User: The target is the Myb/SANT-like DNA-binding domain-containing protein of Pleurodeles waltl.

Target sequence: MSGERAPAFTAEELEKLVDGVLPQYTLLYGPPDKQVSTHQKKGIWRAITKEVRTLGVFDRRITHCRKRGENLRRWAGKMAEAHLGLASQ

Starting binder sequence: DPIEELRRLSVRAAALALVFLNDYLREKGSEEVTEEVFREIEEAFPEEVRKMEEYLERYLRRR

Modelled complex:
């Protein structure tokens, strides 16, 4: 049985997500010596998720919010590879 | 087409995507390549880039 997928983020949910991520960007995605532990990152994502859930659109979980961020990172990888000529790996 | 995908994002989502792009290009490429890519984006979306920069400065200046 295929799993049910959460609905796409609305523009408002995405704005809340991004507003939460950017102030914590270095702790989540910065250089290894600037990042926090996996446990601490989960706490950061929990707070972001709580803010997104205040909109009342959908019961977003931590994994939903993290995956939405990963989609944006995936886009960045595609764009970078197109300009760096990383066609074969 | 990554440029067209960027056009479809809201200003805030695009801003975060570009922060990820900057990190990727600086890690895997060079400052020169990074500047060239961002010039291409600014030429394609000048008003959107301006709005993204205004938005991002709220977070870069919080220190």
């Amino acid at each position: 049985m295929s799993g049910e997928r959460a609905p796409a983020f609305t523009a408002e949910e995405l704005e809340k997500l991004v507003d939460g991520v950017l102030p914590q960007y270095t702790l989540l995605y910065g250089p290894p010596d600037k990042q926090v532990s996996t446990h601490q990152k989960k706490g950061i994502w929990r707070a972001i998720t709580k803010e997104v859930r205040t909109l009342g659109v959908f019961d977003r979980r931590i994994t939903h919010c993290r995956k939405r961020g990963e989609n944006l990172r995936r886009w960045a990888g595609k764009m970078a590879e197109a300009h760096l000529g990383l066609a074969s790996q | 087409d990554p440029i067209e995908e960027l056009r479809r994002l809201s200003v805030r989502a695009a801003a975060l995507a570009l922060v990820f792009l900057n990190d990727y290009l600086r890690e895997k490429g060079s400052e020169e390549v990074t500047e060239e890519v961002f010039r291409e984006i600014e030429e394609a979306f000048p008003e959107e880039v301006r709005k993204m920069e205004e938005y991002l400065e709220r977070y870069l200046r919080r220190r």

All structures and binding effects described here are computed predictions, not measurements.

The first trial makes P2N and E40R in the binder. P2 lies against target M79 and forms a backbone hydrogen bond with W75, while E40 hydrogen-bonds to target H83. What happens?

Reply: The pair is predicted to bind worse. N2 only grazes target W75, R40 hardly reaches H83, and binder L9 loses target L72. Proline may help position the start of the first helix, and arginine cannot accept a hydrogen bond as glutamate does, so either could contribute. The starting design remains the parent.

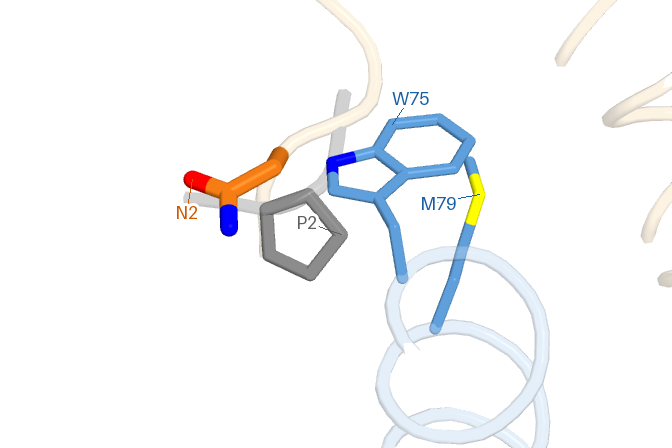
P2N beside target W75 and M79, with the old side chain gray, the new one orange and target residues blue. Each close-up shows one of several predicted models, with close polar atoms joined by dashes; some don't hold up in repeat predictions, and the text doesn't count them.

User: What about Y55D with L56A? Both original residues, in the binder's fourth helix, touch target L22, and Y55 also meets V18 and hydrogen-bonds to D19.

Reply: This is expected to be a much weaker binder, and no reliable bound arrangement emerges. The shorter side chains probably uncover the hydrophobic patch around target L22, and aspartate would bring a negative charge near D19.

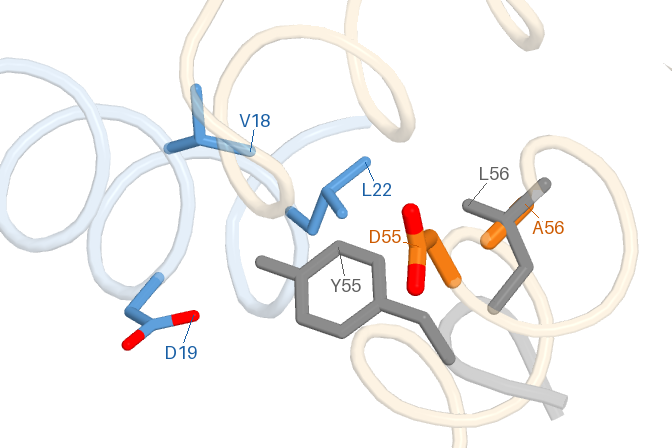
Y55D and L56A overlaid on the parent's pose, with target V18, D19 and L22.

User: Next come L6Y and L21A. Binder L6 rests on target W75, and L21, in the second helix, nestles among W75, A76, M79 and A80.

Reply: The calculation strongly disfavors them and cannot place the binder with confidence. Alanine would leave a hollow in that nonpolar patch, while tyrosine may crowd target W75.

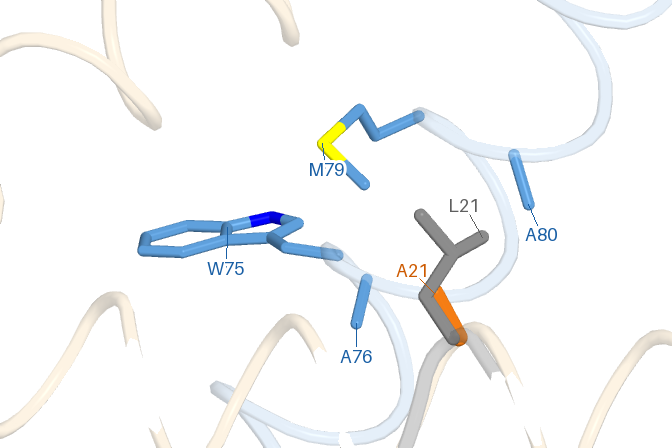
L21A with target W75, A76, M79 and A80.

User: Suppose that same leucine changes through L21V, together with E40V, at the glutamate bonded to target H83?

Reply: Worse binding is predicted. V21 keeps target A76 and M79 but loses W75 and A80, and V40 only brushes H83. Binder I3 also leaves M79, although R12 and F20 add contact with target D19 and A76, respectively. Valine seems too short to fill the leucine's space, but the missing hydrogen bond may matter too.

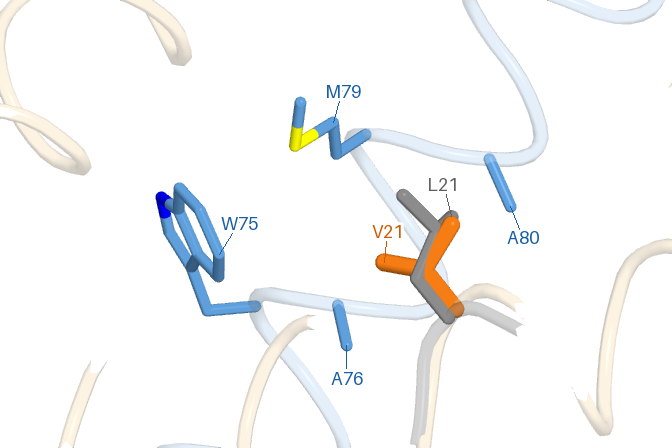
L21V among target W75, A76, M79 and A80.

User: How do A17E and E40A fare? Binder A17 sits against target W75, and E40 again has its bond to H83.

Reply: They are predicted to be damaging. E17 reaches target W75, A76 and M79, but A40 has no lasting contact, binder L6 loses W75, and I3 and I41 lose M79. Binder R12 gains some contact with target D19. A charged side chain wedged into this nonpolar area probably displaces better-suited neighbors.

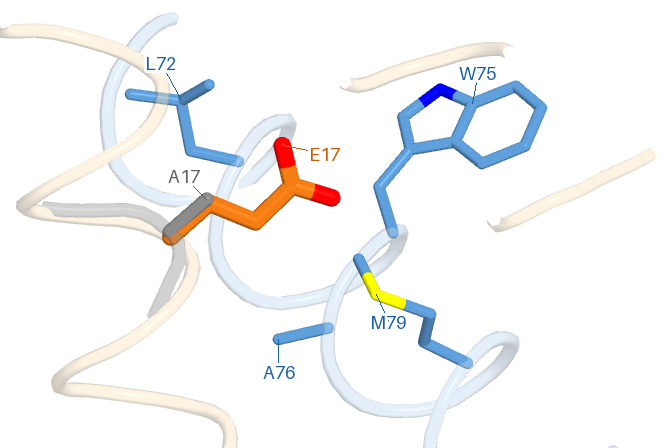
A17E with target L72, W75, A76 and M79.

User: And L21P with R62Q? Binder L21 fills the patch by target W75 and M79, whereas R62, in the tail, makes no persistent contact.

Reply: Far worse binding is predicted, with the complex left uncertain. Proline is the likelier cause, since it lacks the backbone NH a helix needs and would distort the binder's main contact helix.

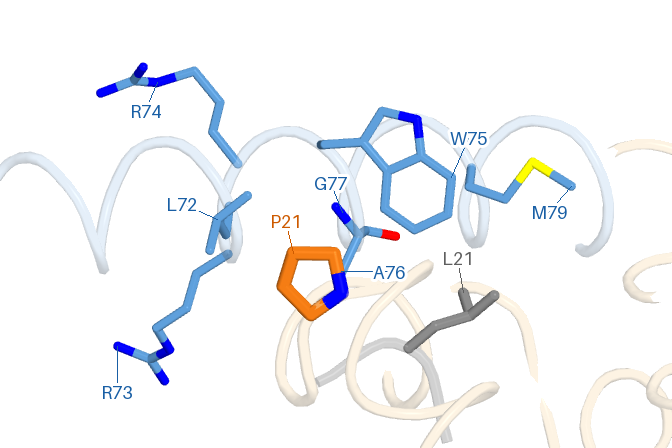
L21P overlaid on the parent's pose, with target residues including W75, A76 and M79.

User: The next trial has L18W and I41M. Binder L18 touches target W75, and I41, in the third helix, touches M79.

Reply: The variant is heavily disfavored by the calculation, which finds no dependable binding mode. Both replacements are hydrophobic, so shape is a plausible problem: tryptophan may be too bulky, and methionine is more flexible than isoleucine.

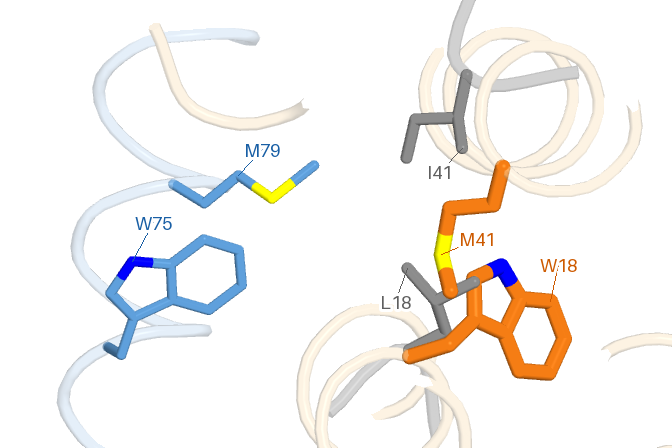
L18W and I41M with target W75 and M79.

User: What of F20Y with I41R? Binder F20 is surrounded by target Y25, Y29, L72 and R73, and I41 lies against M79.

Reply: A far weaker binder is expected, with no trustworthy placement. The added hydroxyl may not fit the phenylalanine's pocket, and arginine puts a charge where a nonpolar side chain covered target M79. Their effects cannot be separated here.

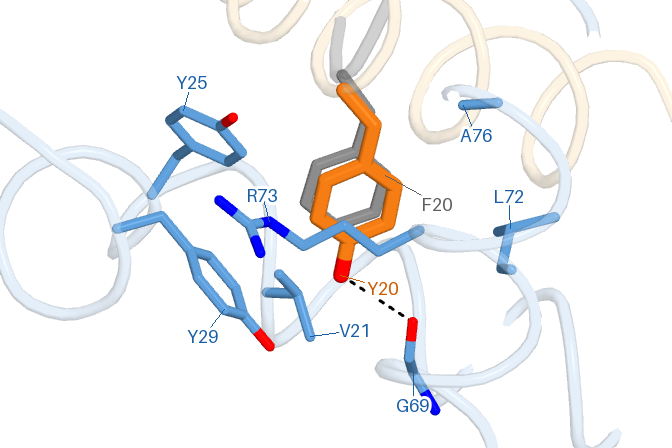
F20Y with target residues including Y25, Y29, L72 and R73.

User: Now take E5L and Y59F. Binder E5 touches target W75 and forms a salt bridge with K78. Y59 contacts target L22 and P23 and hydrogen-bonds to D19.

Reply: These are predicted to bind worse. L5 still touches target W75, and F59 lies against D19, L22 and P23, but the salt bridge and hydrogen bond are gone. Nonpolar contact alone apparently does not make up for them.

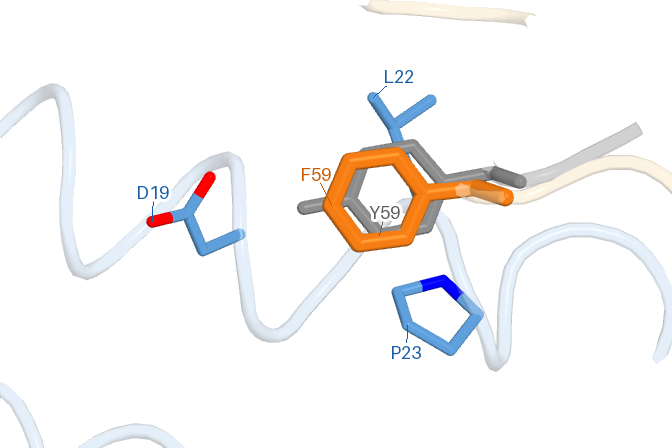
Y59F next to target D19, L22 and P23.

User: What if Y59F, at that tyrosine bonded to target D19, comes with D23R? Binder D23 touches target Y25 and hydrogen-bonds to it.

Reply: The combination is predicted to be very damaging, and its bound position is unresolved. The previous variant kept a defined complex with Y59F, so suspicion falls on D23R. Arginine would remove a hydrogen-bond acceptor for target Y25 and bring positive charge near R73.

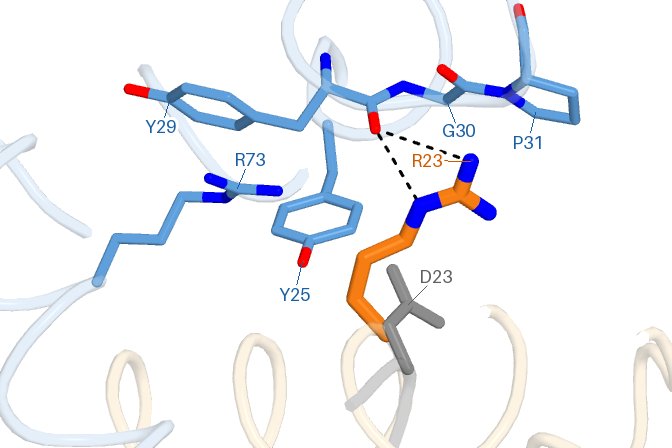
D23R with target residues including Y25, Y29 and R73.

User: Another trial pairs L6Y with G29P. Binder L6 leans on target W75, and G29, in a loop, just skims L84.

Reply: The calculation disfavors this by a wide margin and gives no convincing complex. Tyrosine may be too large beside target W75, as in the earlier L6Y variant, but proline could also disrupt a turn that relies on glycine's flexibility.

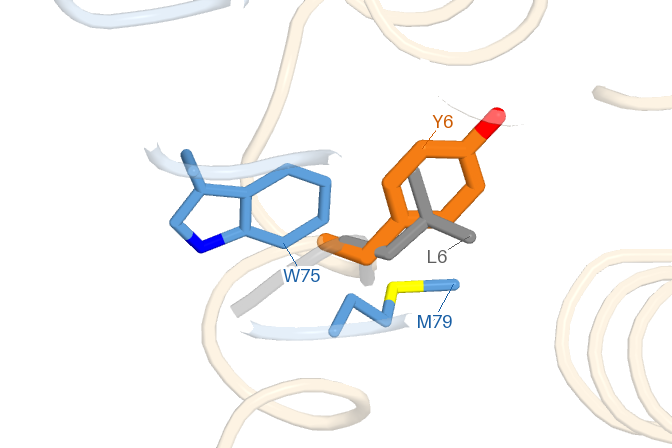
L6Y near target W75 and M79.

User: How about R12K and V33E? Binder R12 touches target E15 and V18 and forms a salt bridge with D19. V33, in the third helix, touches target L84.

Reply: This pair is predicted to bind better and becomes the new parent. K12 keeps target E15 and the salt bridge to D19 while giving up V18. E33 still touches target L84, and binder P2 gains side-chain contact with W75. Lysine preserves the charge that suits this acidic patch, and glutamate favors a helix more than valine does, but the modest contact changes do not show which mutation helps.

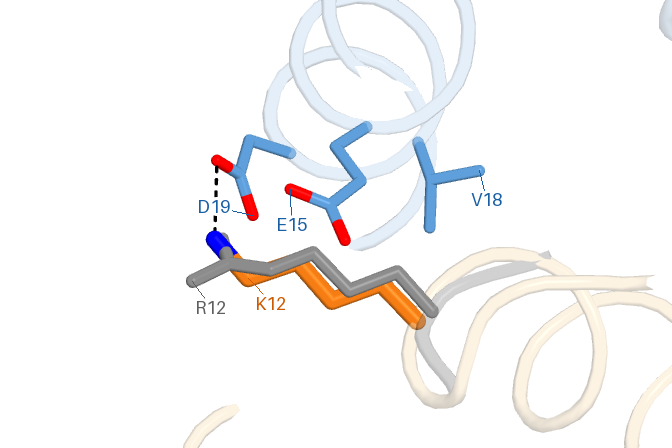
R12K with target E15, V18 and D19.

User: On that parent, what do A13S and L21H do? Binder A13 touches target L14, and L21 contacts W75, A76, M79 and A80.

Reply: They are expected to give a much weaker binder, whose position is unreliable. Both put polar groups against nonpolar surfaces. Together with the alanine, valine and proline variants, this suggests that binder position 21 needs leucine's size, hydrophobicity and fit in a helix.

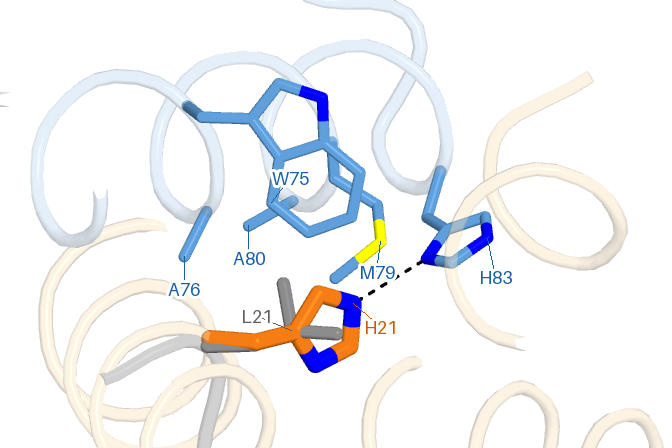
L21H with target W75, A76, M79, A80 and H83.

User: Then consider V19I and E36S. Binder V19 touches target Y25, while E36 has no regular contact with the target.

Reply: The mutations are predicted to be advantageous, and both pass into the parent. I19 stays against target Y25, and S36 remains off the interface. The fourth helix's contacts shift: binder L60 gains target Y25, Y55 loses V18 and its bond to D19, and L56 loses L22. The larger isoleucine may improve the fit around Y25, though a contribution from E36S cannot be excluded.

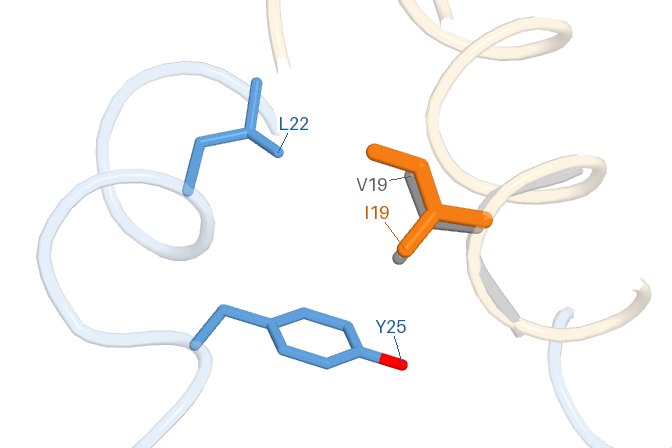
V19I beside target L22 and Y25.

User: What follows from R8G with V37I? Binder R8, in the first helix, has no stable target contact, and V37 touches target H83.

Reply: Much worse binding is predicted. G8 makes no contact, and I37 keeps target H83. Binder K12 adds contact with target V18 and D19, while L60 loses Y25. These shifts hardly explain so large a drop, but glycine may destabilize the first helix.

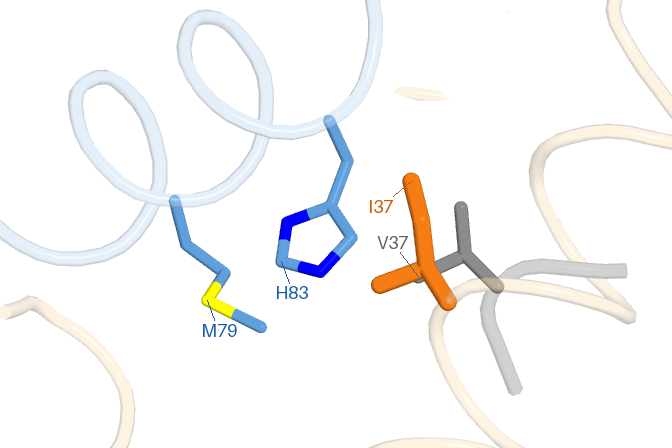
V37I with target M79 and H83.

User: And S10T with Y59F? Binder S10, in a loop, touches and hydrogen-bonds to target E15. In this parent, Y59 contacts target L22 and P23.

Reply: The calculation disfavors the pair. T10 touches target A11 and E15 without the hydrogen bond, and F59 keeps L22 and P23. Binder K12 adds contact with target V18 and D19, Y55 regains V18, and L60 loses Y25. The lost bond or the shifted fourth helix could be responsible.

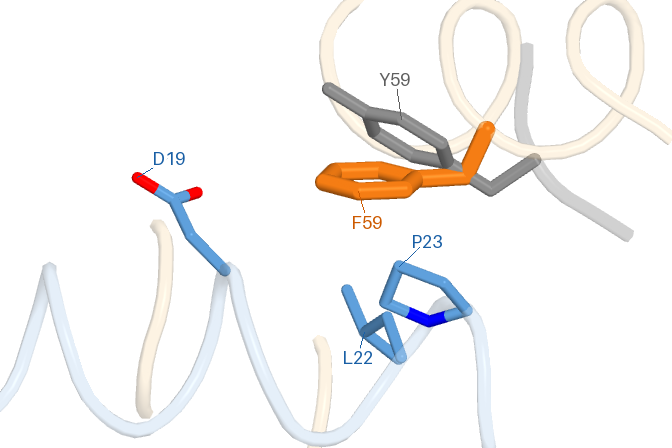
Y59F with target D19, L22 and P23, the old binder overlaid on the new pose.

User: What about S10T with V37I, changing the serine bonded to target E15 and the valine against H83?

Reply: They are predicted to be tolerated, with about the same binding, so the parent stays. T10 trades target E15 for A11, and I37 keeps H83. Unless their effects cancel, both are roughly neutral, which points to R8G and Y59F as the liabilities in the preceding trials. Why that tyrosine would matter is unclear, since it has no hydrogen bond to the target in this parent.

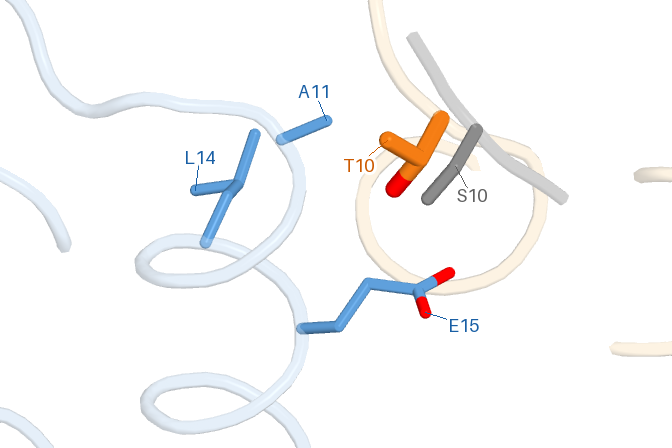
S10T with target A11, L14 and E15.

User: Which design is best overall?

Reply: The parent carrying R12K, V19I, V33E and E36S. It is predicted to bind far better than the start, with a confidently modelled interface.

Final binder sequence: DPIEELRRLSVKAAALALIFLNDYLREKGSEEETESVFREIEEAFPEEVRKMEEYLERYLRRR

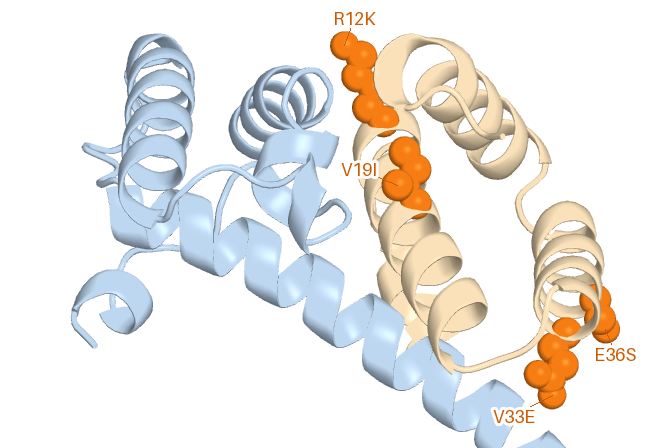
The final complex, with the target pale blue, the binder pale orange and side chains that differ from the start as orange spheres.

User: What does this target want from a binder?

Reply: The predictions favor well-fitted nonpolar side chains, led by the binder's second helix, though mutations came in pairs and individual preferences are inferred. Binder L21 covers target W75, A76, M79 and A80, supported by P2, I3, L6, a small A17 and I41. Binder F20 fits among target Y25, Y29, L72 and R73, with L16 alongside. Binder I19 and L60 meet target Y25, while Y55 and Y59 cover L22.

Around these, the predictions favor complementary polar groups: lysine at binder position 12 for target D19, glutamate at 5 for K78, and aspartate at 23 for Y25. Every variant replacing binder E40 is disfavored, although its bond to target H83 is absent from the final model. Binder positions 10, 33 and 37 appear more accommodating.

The predictions argue against replacing binder L21 or Y59, enlarging L6 or L18, putting charge against target W75 and M79, and placing proline or glycine within the binder's helices.